# Tuning a minibinder against a polymerase nucleotidyl transferase domain

The target is a polymerase nucleotidyl transferase domain-containing protein from the Bacteroidota/Chlorobiota group, possibly just one domain of it. The site spans helices, a short strand and adjoining loops.

Target sequence: MPEAHPSSEDSPASSDREIQSIRSQLREALPRLREKYAIDRLYLHGSRVREEASPESDLDVLVDFQDTMAGREVSLLDFIALKQELEELLSMEVDLGERKALRGPAGEKIQEEAESI

Starting minibinder, 86 residues: EQQDDDDDSIFDKVIKYIRDALKQIRKLIRRYRRNNGDDDDDDDDDDDDDDDEEELRRKIQRYVSEIYDIVEFVLRELRGRKERKD

A model of the two together, with the target as the first chain:
């Protein structure tokens, strides 16, 4: 009875629980954030979605704002306020970007991996 | 017993705000340069994919203008304190 191959690698179960806790916190806050910042949708992407993050990695977040017509642009003031409120909510650094501003092959890869809240 | 240094906290919050805003502007500028630098051979392209570049350029310009307004507001607050009393 040969037992040949010890499995050496542990799955990152703690990383998976962390991202699910993050998603839960965002989902609970989303109605308030939608009203305050005119958000349509939030997404997670990047190393935490790919389960390659270290504990100190930033959380990569994409946002769609409610965009009714041309001329309604989100100000830098509001964009940074949202970023900082997310950082306070989650107690971690947040890299916030607009999904609709993504361009090129790198932007396409980000959109393919992005997961809606 | 309580001690309050709320005015210093407000300046610290403004400084953090400006730092984060500058980081966002630099991120957009890097994206803009990456998209344009790879397309030096745009000798016969129509300008329709330039709509995306123009949007990014306008966003950068608008954000720079917003940071300028914040700095100007801070400078006026400092002058207002001087005018109030010496």
């Amino acid at each position: 009875m040969p037992e040949a191959h010890p499995s050496s690698e542990d799955s990152p179960a703690s990383s998976d629980r962390e991202i699910q806790s993050i998603r839960s916190q965002l989902r609970e806050a989303l109605p308030r954030l939608r009203e305050k910042y005119a958000i349509d949708r939030l997404y997670l992407h990047g190393s935490r979605v790919r389960e390659e993050a270290s504990p100190e990695s930033d959380l990569d977040v994409l946002v769609d704002f409610q965009d009714t017509m041309a001329g309604r642009e989100v100000s830098l003031l509001d964009f940074i306020a949202l970023k900082q409120e997310l950082e306070e909510l989650l107690s971690m650094e947040v890299d916030l970007g607009e999904r609709k501003a993504l361009r090129g092959p790198a932007g396409e890869k980000i959109q393919e991996e992005a997961e809606s809240i | 017993e309580q001690q309050d240094d709320d005015d210093d906290s407000i300046f610290d919050k403004v400084i953090k705000y400006i730092r984060d805003a500058l980081k966002q502007i630099r991120k957009l500028i890097r994206r803009y340069r990456r998209n344009n630098g790879d397309d030096d051979d745009d000798d016969d392209d129509d300008d329709d994919d330039d709509d995306d570049e123009e949007e990014l350029r306008r966003k950068i310009q608008r954000y720079v203008s917003e940071i300028y307004d914040i700095v100007e507001f801070v400078l006026r607050e400092l002058r207002g304190r001087k005018e109030r009393k010496d």

On the target, Leu76, Leu77, Phe79 and Ile80 form a hydrophobic patch, accompanied by charged residues such as Lys83, Glu87, Asp95, Glu98 and Arg103. The binder meets this surface with two helices.

All structures and binding outcomes here are computed predictions, not measurements. Each candidate is built from the baseline, meaning the best design so far, and compared with it.

## A21G, Q24I and D38L

For binding to the target, these swaps are predicted to be detrimental. In the binder's first helix, Ala21 rests against target Leu76, and Gln24 against target Leu76 and Phe79. Binder Asp38 sits in a loop with no lasting contact. The candidate cannot be placed reliably on the target, so no contacts explain the loss. The starting design stays.

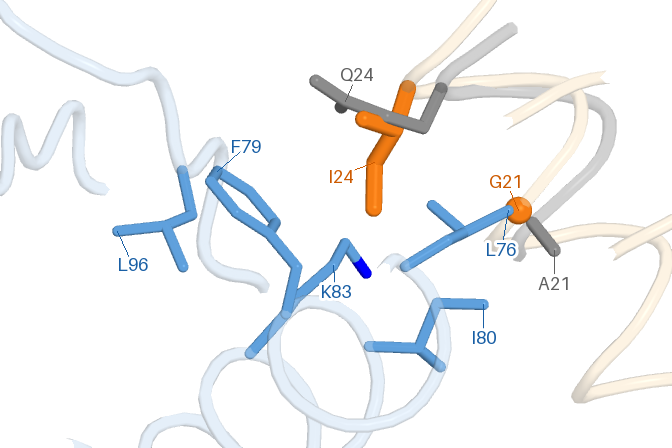
Q24I and A21G, with old side chains gray, new ones orange, and target Leu76, Phe79 and Ile80 blue. The close-ups each come from a single predicted structure, whose polar contacts are dashed; the text follows the consensus of the predictions, so the two can differ.

## Q24I and D50A

The predicted binding outlook for this pair is strongly negative. Binder Gln24 lies against target Leu76 and Phe79, while binder Asp50, in the second helix, has no steady partner. Isoleucine looks reasonable for such a greasy patch, but again no dependable pose emerges, and neither swap can be blamed alone. Both are dropped.

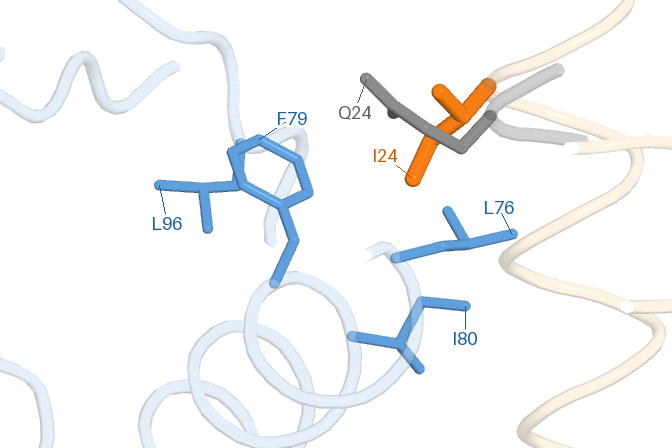
Q24I beside target Leu76, Phe79, Ile80 and Leu96.

## A21G, R31N and D51E

These swaps yield a binder predicted to grip the target more firmly than the baseline. In the first helix, binder Arg31 only grazes target Ala101 and Leu102, whereas asparagine hydrogen-bonds to the Ala101 backbone and packs against target Arg103. A short amide plausibly suits this exposed backbone, although the swap is not isolated.

Binder Gly21 eases away from target Leu76, and position 51 stays out of contact. Elsewhere, binder Lys16 gains packing with target Gln84, and binder Tyr17 loses its bond to the target Leu77 backbone. This becomes the baseline.

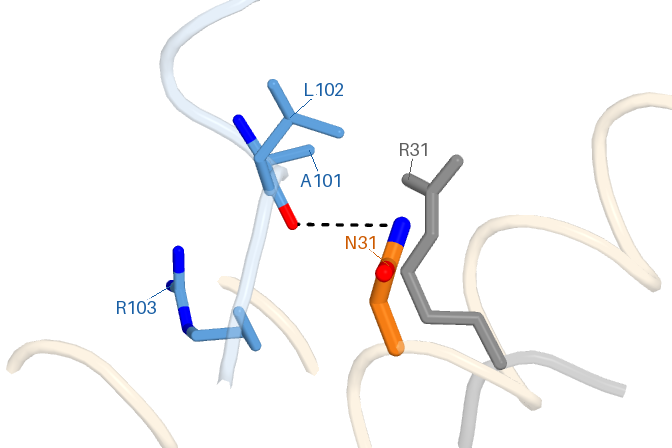
R31N beside target Ala101, Leu102 and Arg103.

## N31Q, E53D and L56Y

With these swaps, expect a poorer binder than the baseline. Glutamine at binder position 31 loses the bond to target Ala101 and merely brushes that segment. In the second helix, binder Tyr56 packs against target Ala101 and Arg103, where leucine made only glancing contact, and position 53 stays uninvolved. The added packing apparently fails to compensate, so nothing is kept.

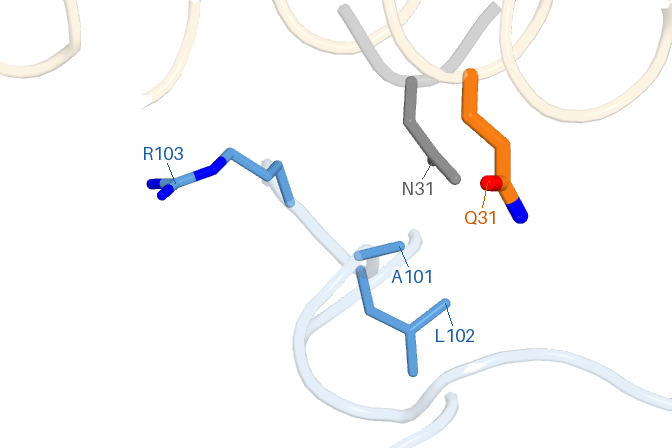
N31Q with target Ala101, Leu102 and Arg103.

## Y17Q, N31Q and V74A

For binding, this combination is predicted to be neutral. Binder Gln17, in the first helix, covers target Leu77 and Ile80 as tyrosine did, suggesting the ring is dispensable. This time binder Gln31 packs along target Ala101 to Arg103 and bonds to the Arg103 backbone, perhaps replacing the bond to Ala101. The binder's own position 74 has no steady contact either way. The baseline stands.

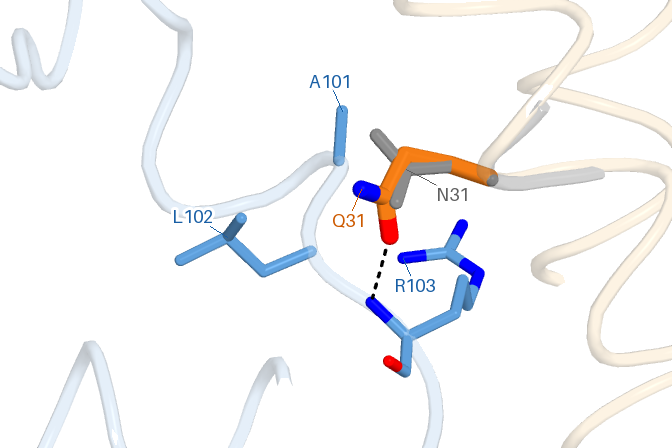
N31Q near target Ala101, Leu102 and Arg103.

## N31E, E53A and R62H

The modelled binding outlook here is neutral. Binder Glu31 also bonds to the target Arg103 backbone while packing against Leu102 and Arg103, so more than one polar side chain can apparently serve. Binder His62, in the second helix, gives up only faint contact with target Val74 and Ser75, and binder position 53 remains unengaged. None of this carries forward.

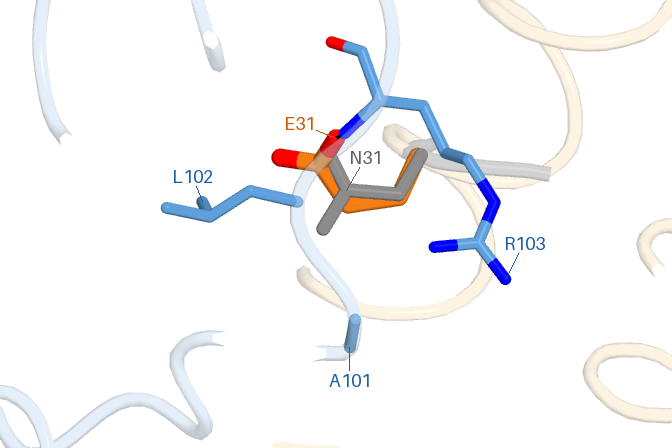
N31E beside target Ala101, Leu102 and Arg103.

## Q24I and E53N

This pair yields a binder expected to hold the target more firmly than the baseline. Binder Ile24 keeps glutamine's contacts with target Leu76 and Phe79 and adds Ile80, plausibly burying the hydrophobic patch better. Binder Asn53 has no steady partner. Elsewhere, binder Tyr63 gains packing with target Ser75, while binder Lys27 loses its bond to target Leu96 and binder Asn31 its packing with target Arg103.

Q24I also appears in two losing candidates above, so its value seems to depend on context. Asn31 may help settle the pose, but the companion swaps differ too. This is the new baseline.

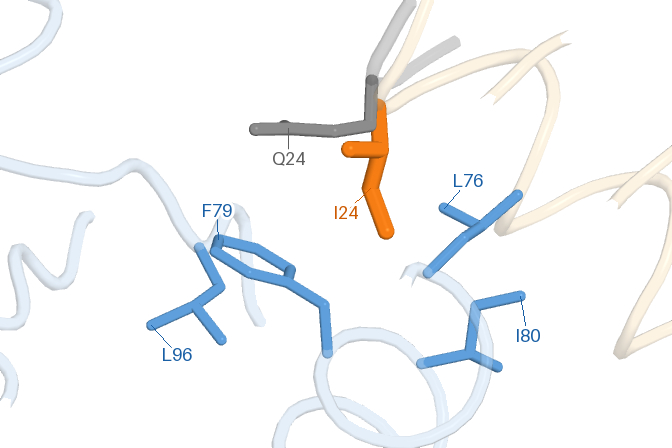
Q24I with target Leu76, Phe79, Ile80 and Leu96.

## R62E and I67L

With these swaps, predicted binding is on par with the baseline. Binder Arg62 now has a salt bridge to target Glu73, which glutamate abandons, suggesting that bridge contributes little. Further along the second helix, binder Leu67 contacts target Leu76 just as isoleucine does. The baseline is unchanged.

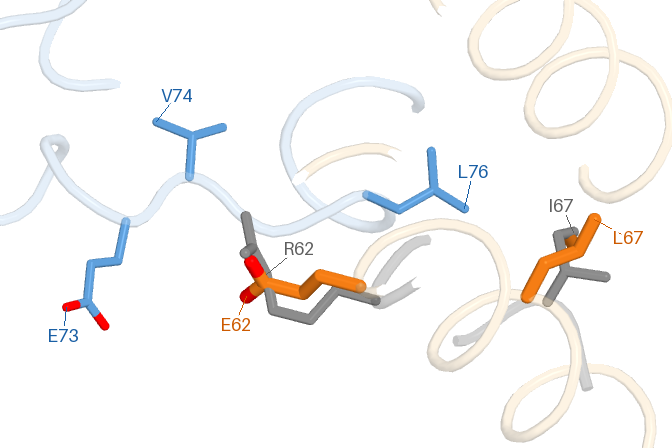
R62E and I67L near target Glu73, Val74 and Leu76.

## K16R, R19K and N31Q

For target binding, this set is computed to be detrimental. In the first helix, binder Arg16 preserves the salt bridge to target Glu87 but loses lysine's packing against target Gln84. Binder Gln31 bonds to the backbone of target Arg103 instead of Ala101, and binder position 19 stays clear. Binder Leu56 and Arg62 also lose contacts. Several small losses may add up, and the swaps are discarded.

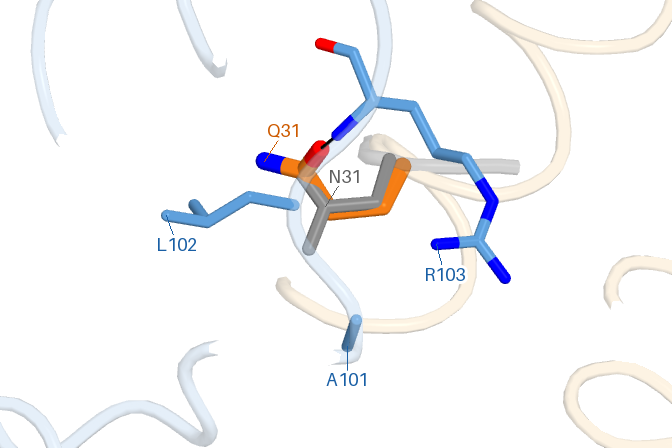
N31Q alongside target Ala101, Leu102 and Arg103.

## I24N, R34K and E66W

The predicted binding outlook for this trio is strongly negative. In the baseline, binder Ile24 sits on the hydrophobic patch and binder Arg34 skims target Arg103 and Ala106. Binder Glu66, in the second helix, bonds to the backbone of target Leu76 and Leu77.

The candidate has no trustworthy pose. Putting a polar amide on the patch or replacing the carboxylate with a bulky ring could each be responsible. The baseline stays.

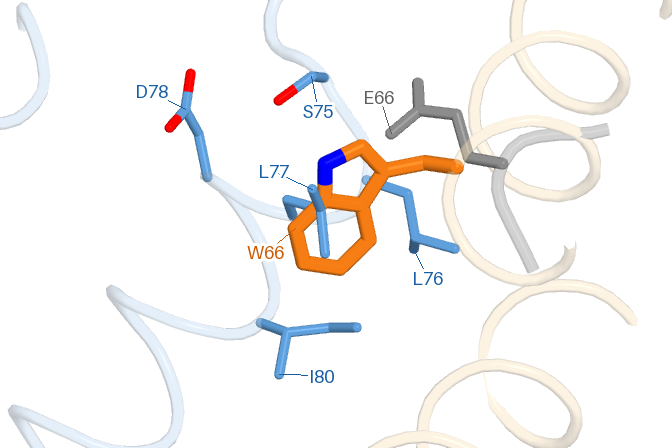
E66W, overlaid on the earlier design's pose, near target Ser75, Leu76 and Leu77.

## Y17Q, R19A and L28Y

These swaps yield a binder predicted to grip more firmly than the baseline. In the first helix, binder Leu28 hardly reaches target Ala101. Tyrosine packs against target Phe79, Glu98 and Ala101 and hydrogen-bonds to Glu98, a natural job for a ring with a polar tip. Nearby, binder Asn31 gains packing and a backbone bond with target Arg103.

Binder Gln17 retains only target Ile80, and binder Ala19 makes no steady contact. Tyr28 is the likeliest contributor, though it is never tested alone. All three swaps enter the baseline.

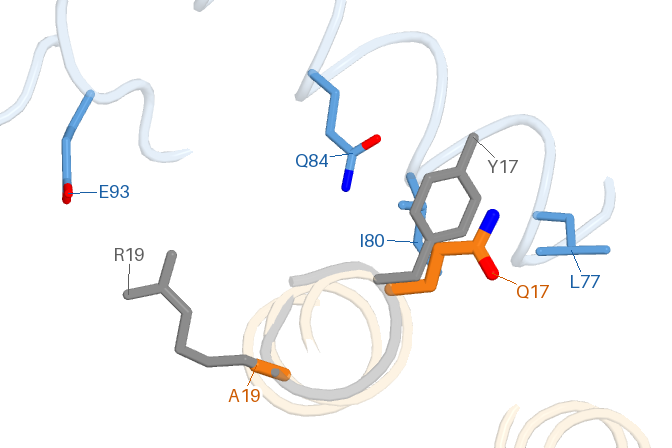
Y17Q and R19A with target Leu77, Ile80, Gln84 and Glu93.

## D20A, I24M and K27E

With these first-helix swaps, expect a far poorer binder than the baseline. Binder Asp20 normally forms a salt bridge with target Lys83 and a hydrogen bond with target Gln84, neither possible for alanine's side chain. Binder Lys27 pairs with target Asp95, which glutamate would probably repel. Methionine at binder position 24 stays hydrophobic but is more flexible. With no reliable pose, these possible causes cannot be separated. Nothing is kept.

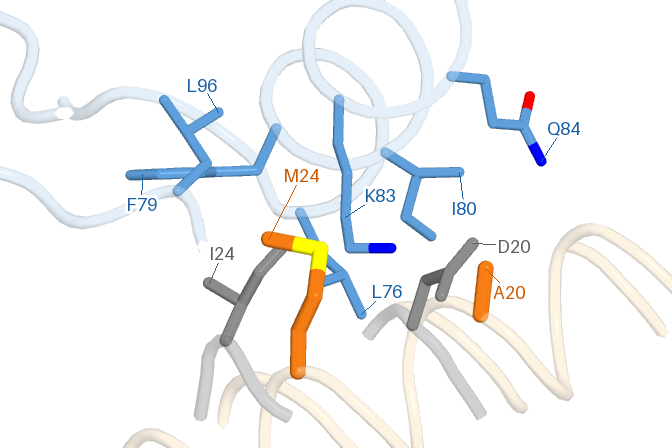
D20A and I24M near target Leu76, Phe79, Ile80, Lys83 and Gln84.

## I25L, R33I and R34I

For binding, these first-helix swaps are predicted to be neutral. Binder Ile34 keeps arginine's packing against target Arg103 but not Ala106, so the positive charge there seems unnecessary. Binder Leu25 loses a marginal touch on target Leu76, and binder position 33 stays off the interface. The baseline holds.

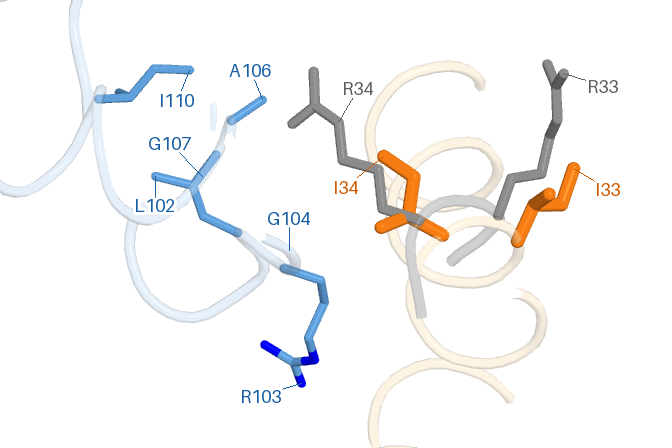
R34I and R33I near target Leu102, Arg103 and Ala106.

## Q17M, R34Q and E66I

The computed binding outlook for this candidate is neutral. Binder Met17 only skims the target around Ile80, and binder Gln34 still leans on target Arg103. Binder Ile66 loses glutamate's bond to the target Leu76 backbone but packs against Leu76 and Leu77. Hydrophobic contact may therefore substitute for that hydrogen bond. The swaps are not retained.

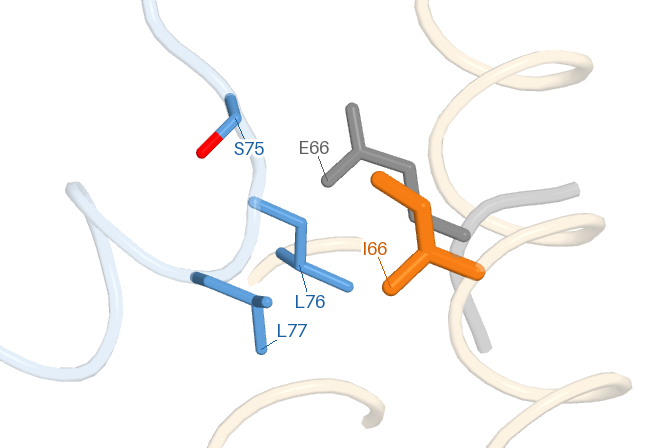
E66I beside target Ser75, Leu76 and Leu77.

## N31Y, Y63L and E66W

These swaps yield a binder predicted to grip far less firmly than the baseline. Binder Tyr31 loses asparagine's backbone bonds to target Ala101 and Arg103. Binder Tyr63 bonds to the target Val74 backbone and covers Ser75, Leu76 and Phe79, whereas leucine keeps none of this.

Binder Trp66 takes over some of those contacts, but the pose shifts and binder Tyr28 leaves target Phe79 and Glu98. The damage apparently spreads beyond the swapped positions. The baseline remains.

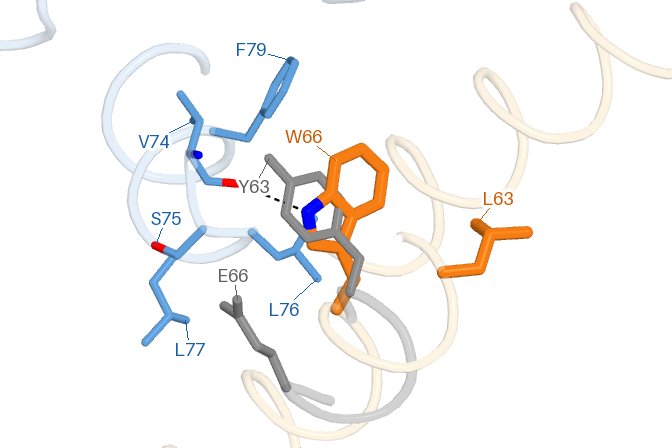
E66W and Y63L with target Val74, Ser75, Leu76, Leu77 and Phe79.

## R62N and I70F

With this pair, expected binding is on par with the baseline. Binder Asn62 gives up arginine's bonds to the backbone of target Arg72 and Val74, again suggesting a forgiving position. Binder Phe70, in the second helix, meets target Leu77 as isoleucine does, so the larger ring finds no new partner. Neither swap is kept.

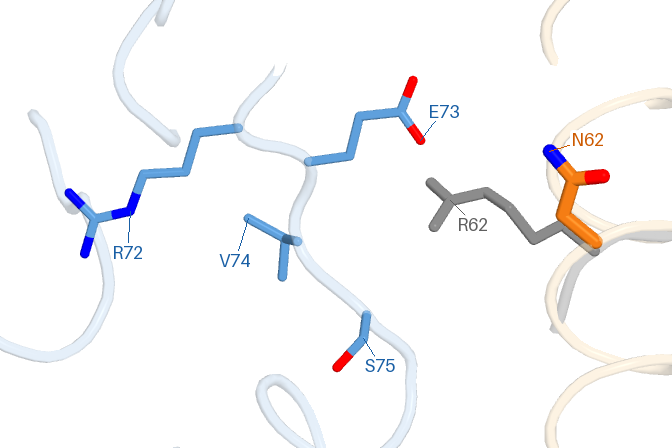
R62N near target Arg72, Glu73, Val74 and Ser75.

## Q17E and D20N

For binding to the target, these swaps are predicted to be severely detrimental. Both roughly preserve shape while changing charge. Binder Gln17 rests on target Ile80, where a carboxylate could be costly to bury. Neutralizing binder Asp20 removes the charge that pairs with target Lys83. No credible pose results, so either explanation, or both, could apply. The baseline stays.

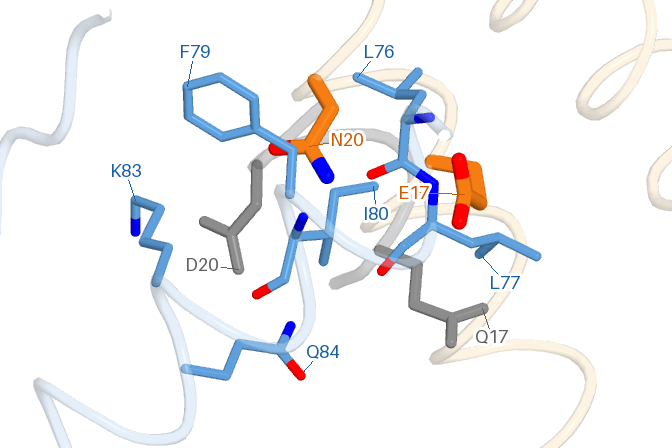
D20N and Q17E, overlaid on the earlier design's pose, near target Ile80, Lys83 and Gln84.

## S9A, N35G and D69M

The predicted binding outlook for this set is neutral. Binder positions 9 and 69 have no lasting contact before or after. In the first helix, binder Gly35 only grazes target Arg103, against which asparagine packed, and binder Asn31 loses its hold on that arginine too. These particular contacts appear expendable. The swaps are not carried forward.

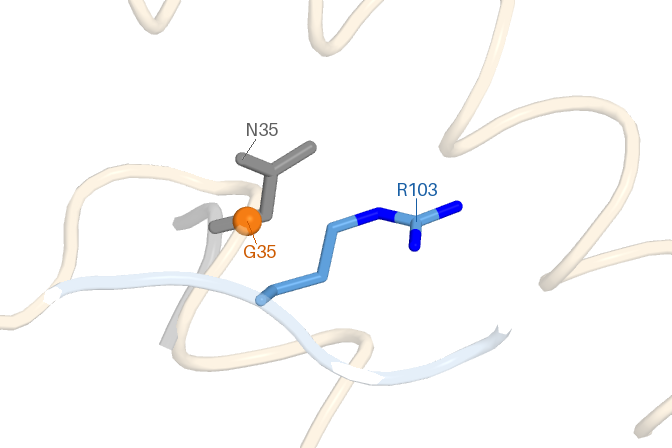
N35G beside target Arg103.

## The resulting design

The best design is the baseline established by Y17Q, R19A and L28Y, which also carries A21G, Q24I, R31N, D51E and E53N. Its predicted binding is far better than the starting design's, and its interface is modelled with confidence.

Final sequence: EQQDDDDDSIFDKVIKQIADGLKIIRKYIRNYRRNNGDDDDDDDDDDDDDEDNEELRRKIQRYVSEIYDIVEFVLRELRGRKERKD

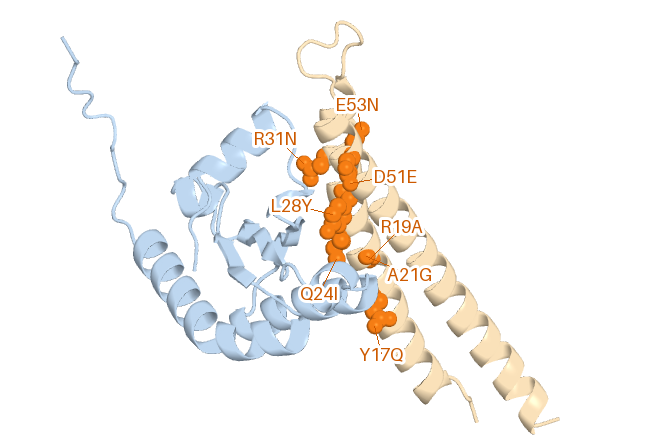
The whole final complex, with the target pale blue, the binder pale orange and side chains that differ from the start as orange spheres.

## What this target wants

The predictions favor a covered hydrophobic patch with well-matched polar contacts around it. Binder Ile24 supplies a branched hydrophobe for target Leu76, Phe79 and Ile80, provided the surrounding design supports it. Binder Tyr28 and Tyr63 combine ring packing with hydrogen bonds to target Glu98 and the target Val74 backbone, respectively. Hydrophobes at binder positions 67 and 70 cover target Leu76 and Leu77.

Around that center, the favored design pairs binder Asp20 with target Lys83, and binder Lys16, Lys27 and Lys59 with target Glu87, Asp95 and Glu98, respectively. Binder position 31 suits a polar side chain that reaches the target backbone at Ala101 or Arg103. Asparagine is the one retained, glutamate is tolerated, and glutamine gives mixed results. Binder positions 34, 35 and 62 look permissive.

The predictions argue against neutralizing binder Asp20, placing acids at binder positions 17 or 27, putting asparagine at 24 or tyrosine at 31, trading Tyr63 for leucine, or installing tryptophan at 66, where glutamate and isoleucine both fit. Each of those swaps comes bundled with others, so treat them as suspects rather than proven causes.